# Side-chain changes in a nanobody against bacterial cytidine deaminase

The target was a bacterial cytidine deaminase: MLEDPAAPIELINAAAAVRMRAYAPYSKFLVGAAVRADDGSVYAGCNVENSSFGLTICAERNAVAQMAAAGRRRAVEIAITTTGGHAPCGACRQVLSEFSRGLTVWLVDVDSSGKPVSADRTTLEVLLPRQFEFGESE

The starting nanobody, numbered sequentially along its chain, was: EVQLVESGGGLVQPGRSLTLSCAASGFTFSNALMGWYRQAPGKQRELVAAIFQDNTSYADSVKGRFTISRDNAKNSIYLQMNSLRPEDTALYYCAAYDLRRLSNEQYWGQGTQVTVSS

In silico complex, binder last:
């Protein structure tokens, strides 16, 4: 059971469930992501690897693509499930920033069975390097 | 700048063993999905083995005979090739891809030739 009472159980469970569908035969590193749009709808995605490694699409990007395909343009919350509770990669942070203002990010650690065991709350602003954002690089 | 430098190729008899090495620089090694590809004359390049952290994967044609490994202190990966067959003859390439970057860039080495022949 997650300790933070603000933890979005529905979103976290969606990210955990979709992680189990990841196609990652090369790294075996399974990632799930579930994004909530500003109308409350939820879109999920998992990482999809390719034998040509550069064609790999990350979970967060796949979740956002589902949101965009449904006609939604603004994400307000995302849960990301990994073993270890890892932060999104720099590439995914930049993609998420395109569709959000003040995105709440839940870094969810899952156990060996894929069950969520902790969730750390942060924001995209904290995760994104300052010199990367044009308006703040000075 | 990213560099991948393969070594260890050569001419060997069938049934013998060979170890390939790939030294990497210019990126965060722990974030990379790395692998060995091979290309025989007239054929397309194919993935042979991949490694990310402690996880490995292999093409069916080499499973049980080849072992990929890594040494984080040396920023290197290796391919131990046992029970070599003439059909393993190919130019072997080291490749790297940072799973956490936006870029679609996959980096390649120059290749090292393996020839398995009587």
């Amino acid at each position: 059971m997650l300790e933070d009472p603000a933890a979005p159980i529905e979103l976290i469970n969606a990210a955990a469930a979709v992680r189990m569908r990841a196609y990652a035969p090369y790294s075996k590193f399974l990632v799930g992501a579930a994004v909530r749009a500003d109308d409350g709808s939820v879109y999920a995605g998992c990482n999809v690897e390719n034998s040509s490694f550069g064609l790999t699409i990350c979970a967060e990007r796949n979740a956002v693509a589902q949101m965009a395909a449904a006609g939604r343009r603004r994400a307000v919350e995302i849960a990301i499930t990994t073993t270890g509770g890892h932060a999104p990669c720099g590439a995914c942070r930049q993609v998420l920033s395109e569709f959000s203002r003040g995105l709440t990010v839940w870094l969810v650690d899952v156990d060996s069975s894929g069950k969520p065991v902790s969730a750390d709350r942060t924001t995209l602003e904290v995760l994104l390097p300052r010199q990367f954002e044009f308006g703040e690089s000075e | 700048e990213v560099q991948l430098v393969e070594s260890g190729g050569g001419l060997v008899q069938p049934g013998r063993s060979l170890t390939l090495s790939c030294a990497a620089s210019g990126f965060t090694f722990s974030n990379a999905l790395m692998g060995w590809y091979r290309q025989a004359p007239g054929k397309q390049r194919e993935l042979v083995a991949a490694i990310f952290q402690d996880n490995t994967s292999y093409a069916d044609s080499v499973k049980g005979r080849f072992t990929i490994s890594r040494d984080n202190a040396k920023n290197s990966i290796y391919l131990q090739m046992n029970s070599l067959r003439p059909e393993d003859t190919a130019l072997y390439y080291c490749a790297a891809y940072d799973l956490r970057r936006l870029s679609n860039e996959q980096y390649w080495g120059q290749g090292t030739q393996v020839t398995v022949s009587s």

All structures and outcomes here were computed rather than measured, and real binding may differ.

Trial 1. G35E/L99V ranked far lower than the starting nanobody, which remained the working design. G35 in CDR1 had lightly touched target F53, and L99 in CDR3 had grazed target S27 and C89. The variant could not be placed reliably on the target. A charged glutamate beside the F53 ring was a plausible cause, although the two changes were not separated.

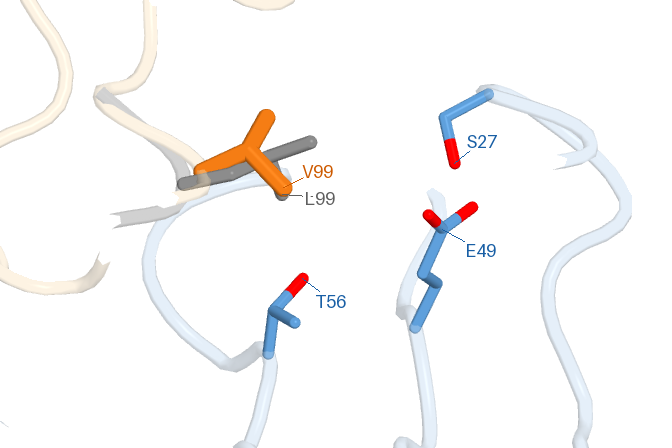
L99V near target S27, E49 and T56, with the variant laid onto the earlier pose (old side chain gray, new one orange, target residues blue). Only one of the repeated predictions is pictured each time, with dashes for its possible hydrogen bonds; a bond that most other predictions lack is treated as absent in the text.

Trial 2. R101D ranked higher and entered the working design. This CDR3 position only brushed target C89, whether it held arginine or aspartate. The change shortened the side chain and reversed its charge, but the contacts did not explain the gain.

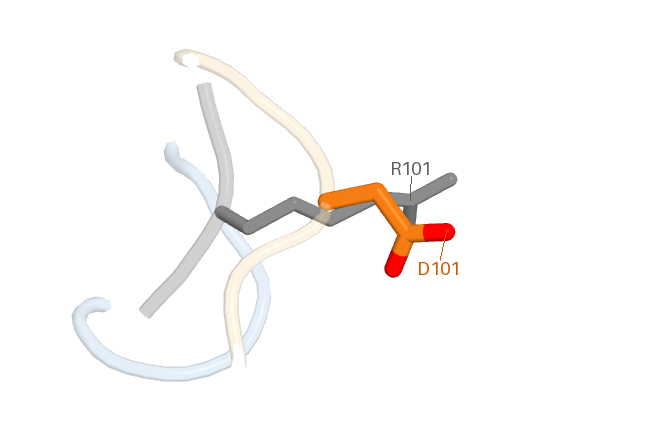
R101D, with the old binder laid onto the new pose and no target residue near enough to draw.

Trial 3. N55V was predicted to be harmless, ranking about level, and was not kept. In CDR2, asparagine had hydrogen-bonded to the backbone of target S27 and rested against K28. Valine lost the bond but packed against both residues, perhaps in compensation. Elsewhere, binder L33 stopped packing against target S27, as did binder R100 against target H86.

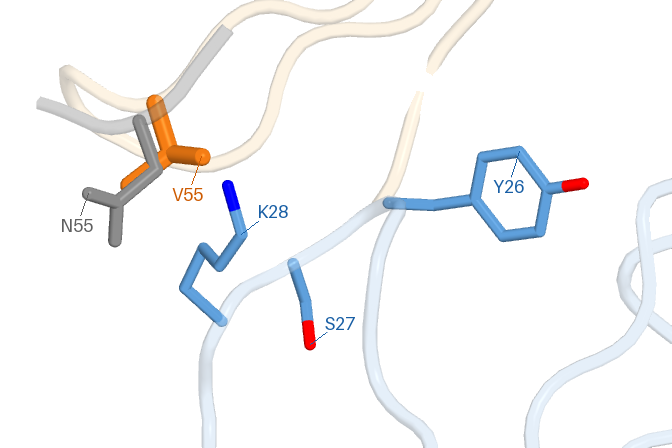
N55V beside target Y26, S27 and K28.

Trial 4. L33V/N55W/R100S ranked far lower and was discarded. L33 in CDR1 had lain against target Y26, S27 and F53, N55 had bonded to the target S27 backbone, and R100 in CDR3 had bonded to and packed against target H86. No dependable pose emerged. With all three binding loops altered together, no single change could be blamed.

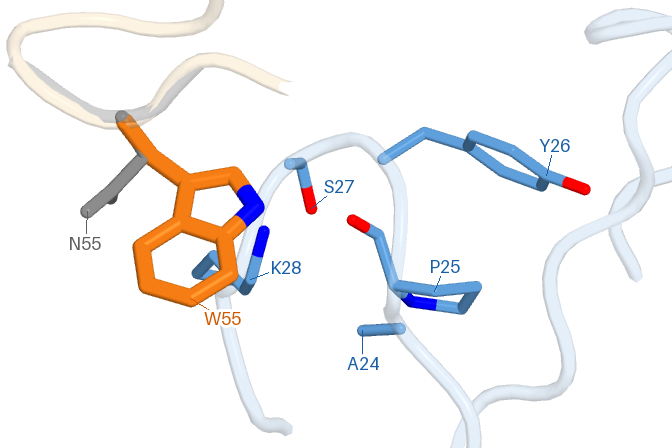
N55W near target residues A24 to K28, with the variant laid onto the earlier pose.

Trial 5. G35M/Y97E was predicted to be very harmful and was dropped. Y97 in CDR3 had covered target F53 and G54, with binder G35 also close to F53. The variant had no reliable placement. Methionine may have crowded the target's ring, while glutamate put a charge where an aromatic partner had been.

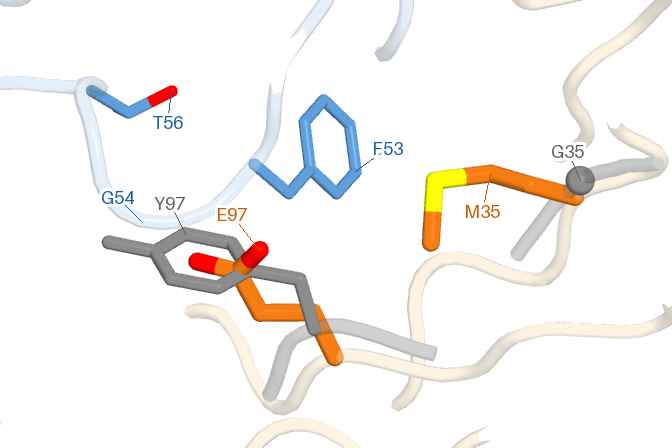
Y97E and G35M with target F53, G54 and T56.

Trial 6. L102G/N104G ranked higher, and both changes joined R101D in the working design. In CDR3, L102 had only skimmed target C89, G90 and A91, and N104 had done likewise with target G54, R61 and A91. Afterwards, the backbone of G102 hydrogen-bonded to target R61, while G104 stayed lightly in touch with target G54. Binder R100 lost its bond to target H86. Glycine permits backbone shapes that other residues resist, so the pair may have let the loop's main chain settle closer to the target.

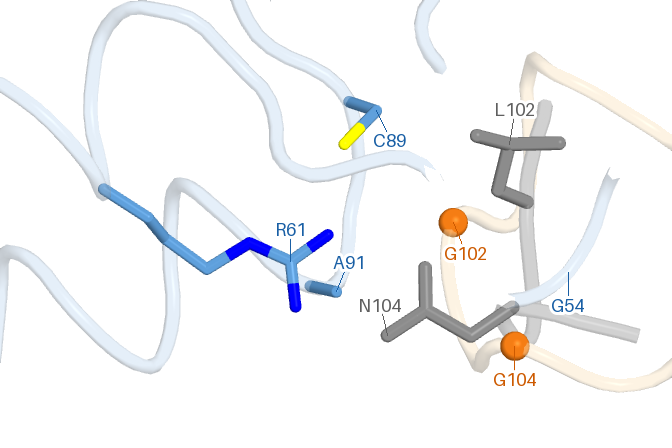
L102G and N104G with target G54, R61, C89 and A91.

Trial 7. D101F ranked lower, so aspartate stayed. In the working design, D101 by now shared a backbone-to-backbone hydrogen bond with target A91, whereas F101 made no lasting contact. Phenylalanine has the same backbone groups, so its bulky side chain probably disturbed the bond indirectly, by altering how the loop sat.

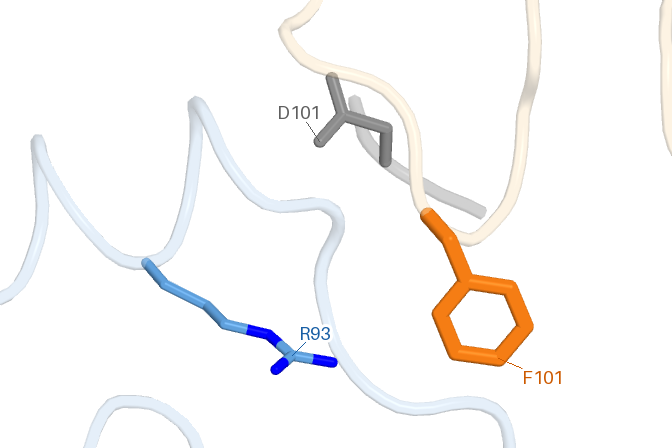
D101F near target R93, with the old binder laid onto the new pose.

Trial 8. N31S/L33K/G104L ranked far lower and was set aside. N31 in CDR1 had made no steady contact, L33 had packed against target Y26, S27 and F53, and G104 had grazed target G54. The variant's position on the target was uncertain. Lysine may have been costly to bury among the rings, or leucine may have constrained CDR3.

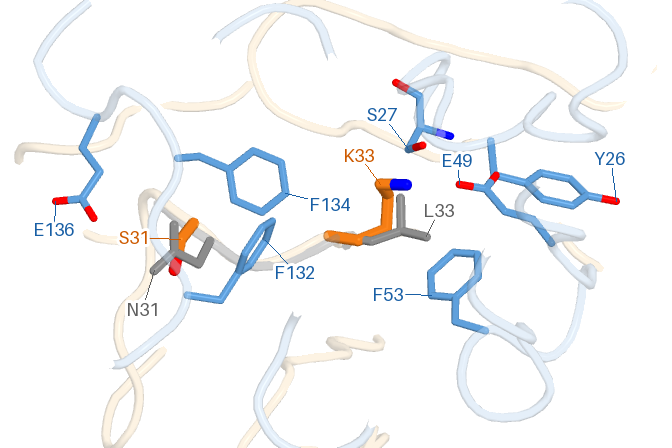
L33K and N31S, laid onto the earlier pose, with target residues including Y26, S27 and F53.

Trial 9. S30T/N31S/Q106V was predicted to be helpful, and all three changes were carried forward. CDR1 positions 30 and 31 had no steady target contact before or after. In CDR3, Q106 had packed against target F53 and hydrogen-bonded to the backbone of F53 and G54, and valine retained only the packing. A compact nonpolar side chain may have suited the ring well enough to outweigh the lost bonds, though the CDR1 changes could also have contributed.

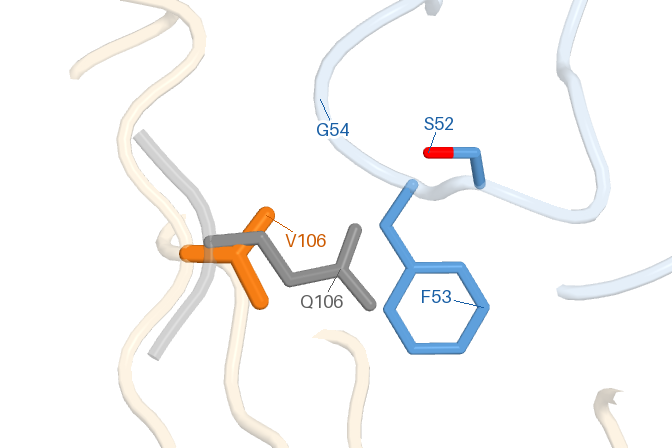
Q106V with target S52, F53 and G54.

Trial 10. G35V ranked far below the new working design and was rejected. Glycine had just reached target F53, but valine made no steady contact. Binder L33 and A50 lost their packing against target Y26, and framework residue Y37 lost its packing against target F53. New contacts did not compensate: Y37 packed against target S51, while binder S57 and R100 bonded to the target's Y26 backbone and H86, respectively. This isolated change suggested that glycine mattered for the space it left.

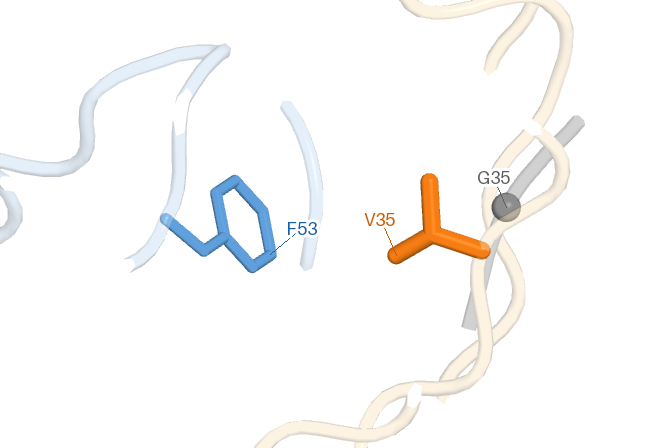
G35V beside target F53.

Trial 11. L33F/S57Y ranked lower and was not adopted. F33 met target Y26, S27 and F53, as leucine had. In CDR2, S57 had brushed target P25, Y26 and K28, and tyrosine packed more fully against Y26, but binder A50 lost its hold on that residue. The added rings may have crowded a surface that was already well fitted.

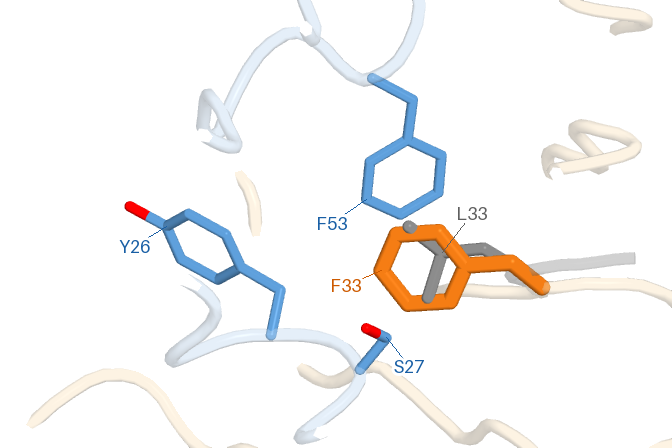
L33F with target Y26, S27 and F53.

Trial 12. F52L/L99I/G104A was predicted to be harmful, leaving the working design unchanged. F52 in CDR2 had spanned target S27 and F29, while leucine packed against S27 alone. I99 met target F29 in place of leucine's light contacts with S27 and C89, and A104 grazed target G54 much as glycine had. Binder A50 again lost its packing against target Y26. Isoleucine's new contact may have been a poor substitute for the aromatic ring, although no change was isolated.

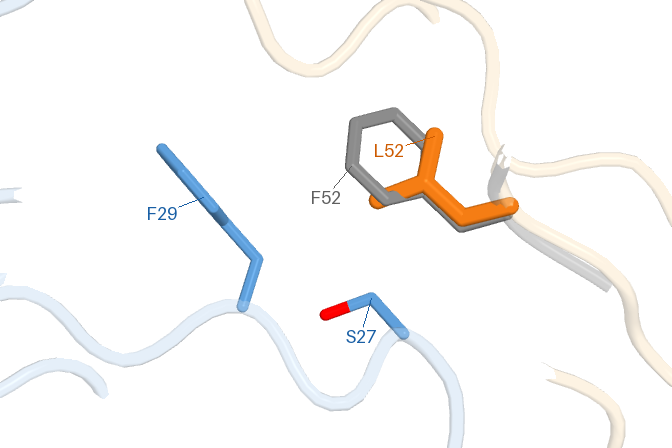
F52L with target S27 and F29.

Trial 13. Y97F/L99T ranked far lower and was discarded. F97 preserved the packing against target F53 and G54 and added T56, while T99 skimmed target C89 and G90 instead of S27 and C89. Farther along CDR3, G102 lost its backbone bond to target R61. Removing the tyrosine hydroxyl or replacing the leucine may have repositioned the loop, even though local packing survived.

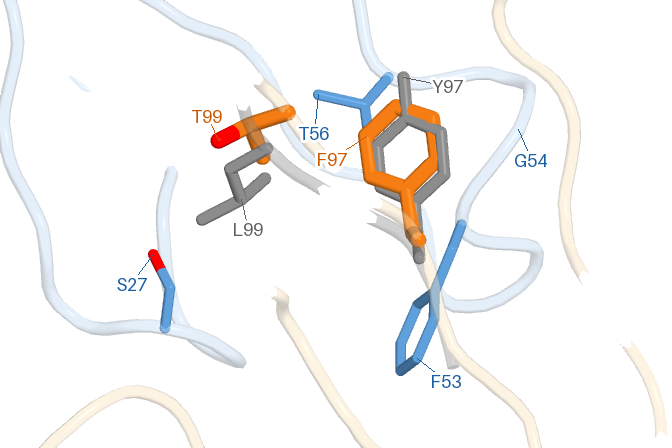
Y97F and L99T with target S27, F53, G54 and T56.

Trial 14. F52Y/G102Q/G104Q ranked lower and was not kept. Y52 maintained the packing against target S27 and F29. Q102 lay against target C89 and G90, Q104 met target A91, and binder R100 regained its bond and packing with target H86. However, the backbone bonds from binder positions 102 and 101 to target R61 and A91 disappeared. The added side-chain contacts seemed to be worth less than the main-chain fit they replaced.

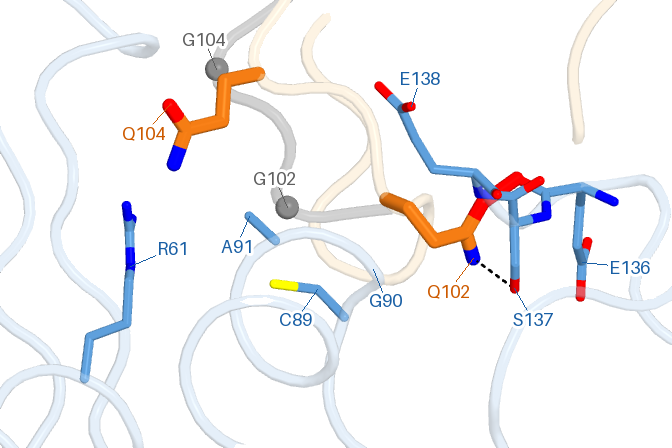
G102Q and G104Q near target residues including R61, C89, G90 and A91, with the old binder laid onto the new pose.

Trial 15. L33N/R100T was predicted to be strongly harmful and was dropped. The polar N33 still met target S27 and F53 but no longer packed against Y26. R100 had shared a backbone-to-backbone bond with target G90, whereas threonine only skimmed the target from H86 to G90. Binder Y97 also lost its packing against target G54, and D101 its bond to target A91. Both poorer nonpolar packing and a loosened CDR3 could have contributed.

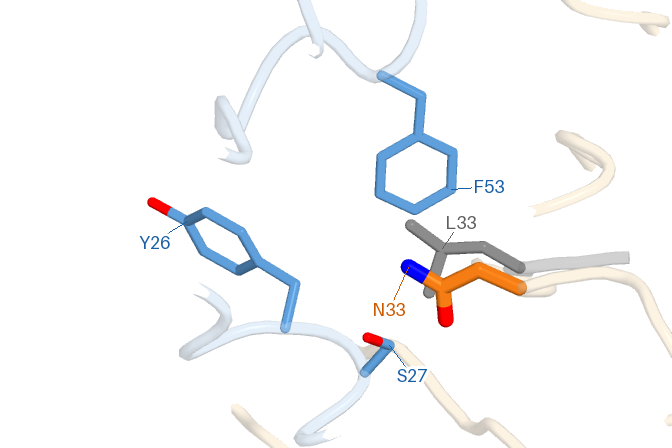
L33N with target Y26, S27 and F53.

Trial 16. G35N ranked far lower, and glycine was retained. Asparagine packed against target F53, which glycine had hardly reached. However, binder A50 lost its packing against target Y26 and F53, as did Y97 against target G54. Both a polar and a nonpolar side chain had now fared badly here as single changes, pointing to lack of room as the likely problem.

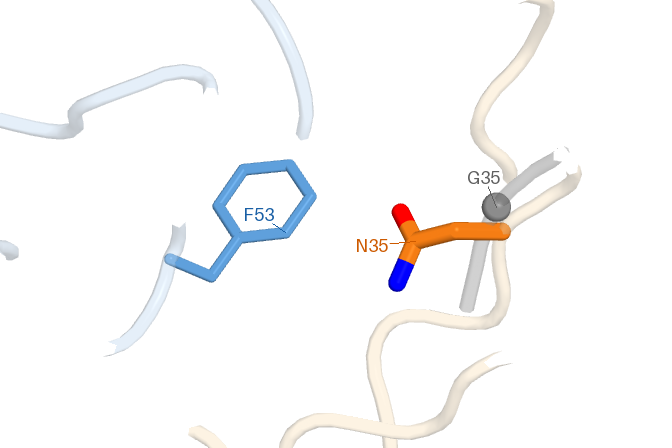
G35N beside target F53.

Trial 17. Y97G/V106Q ranked much lower and was rejected. Glycine left only a faint touch on target F53, where tyrosine had covered F53 and G54. In a shifted pose, Q106 packed against target S52 as well as F53, and bonded to S52 and the F53 backbone. Binder S57 also bonded to the target Y26 backbone. Earlier working designs had tolerated Q106, so losing the Y97 ring was probably the larger cost.

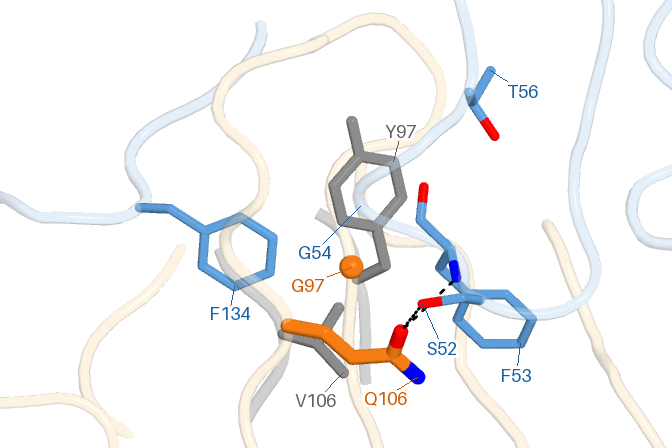
V106Q and Y97G with target S52, F53, G54, T56 and F134.

Trial 18. L33M/S57Y/L99T ranked about the same as the working design and did not replace it. M33 kept leucine's contacts with target Y26, S27 and F53, Y57 packed against target Y26, and T99 grazed target C89. The pose shifted, bringing binder Y37, A95 and R100 against target S51, F53 and F29, respectively. In exchange, binder A50 and Y97 lost their packing against target Y26 and G54, and R100 its backbone bond to target G90. Tolerance of S57Y and L99T here cast suspicion on their earlier partners, L33F and Y97F, though the different pose made that inference tentative.

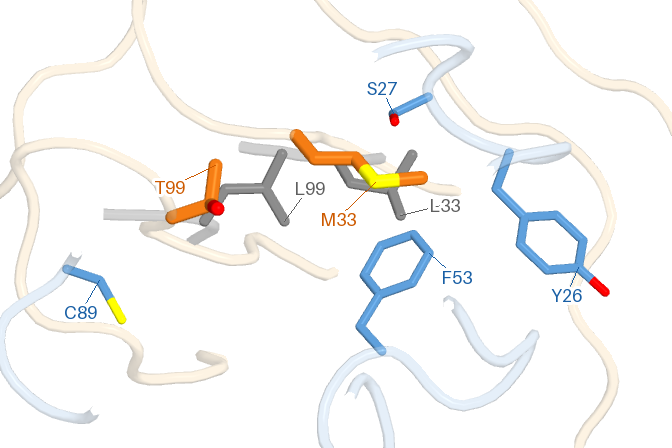
L33M and L99T with target Y26, S27, F53 and C89.

The best design overall carried S30T/N31S/R101D/L102G/N104G/Q106V. It ranked far higher than the starting nanobody, and its interface was predicted with moderate confidence.

Its sequence was: EVQLVESGGGLVQPGRSLTLSCAASGFTFTSALMGWYRQAPGKQRELVAAIFQDNTSYADSVKGRFTISRDNAKNSIYLQMNSLRPEDTALYYCAAYDLRDGSGEVYWGQGTQVTVSS

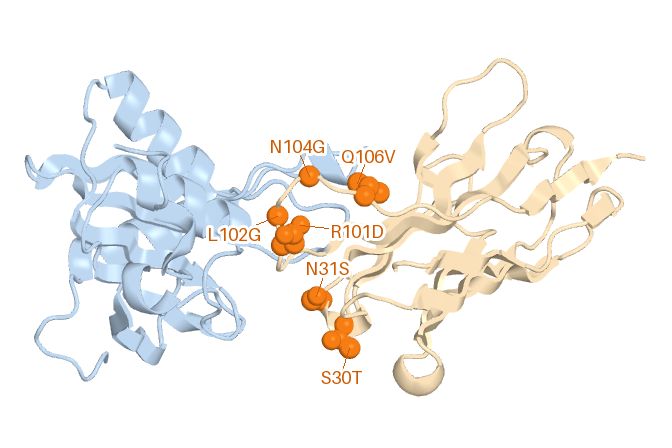
The whole final complex, with the target pale blue, the binder pale orange and the side chains that differ from the start as orange spheres.

The predictions favored a binder that surrounded target F53 and Y26 with nonpolar and aromatic side chains. Binder L33, L47 and A50 met both rings, while Y37, Y97 and V106 packed around F53, with Y37 also bonding to the target backbone. Position 33 appeared to suit leucine or possibly methionine, position 97 tyrosine, and position 35 only glycine among the residues tried. Along the target loop from S27 to F29, the favored design had an aromatic F52 and hydrogen bonds from N55 and the T56 backbone, although valine was tolerated at 55.

In CDR3, the predictions favored aspartate at 101 and glycines at 102 and 104, with the backbone of residues 100 to 102 bonding to target G90, A91 and R61. They argued against adding a side chain at 35 or a bulky ring at 101. Less directly, through combined changes, they also disfavored a polar or charged residue at 33, replacement of Y97, and larger residues in place of the CDR3 glycines.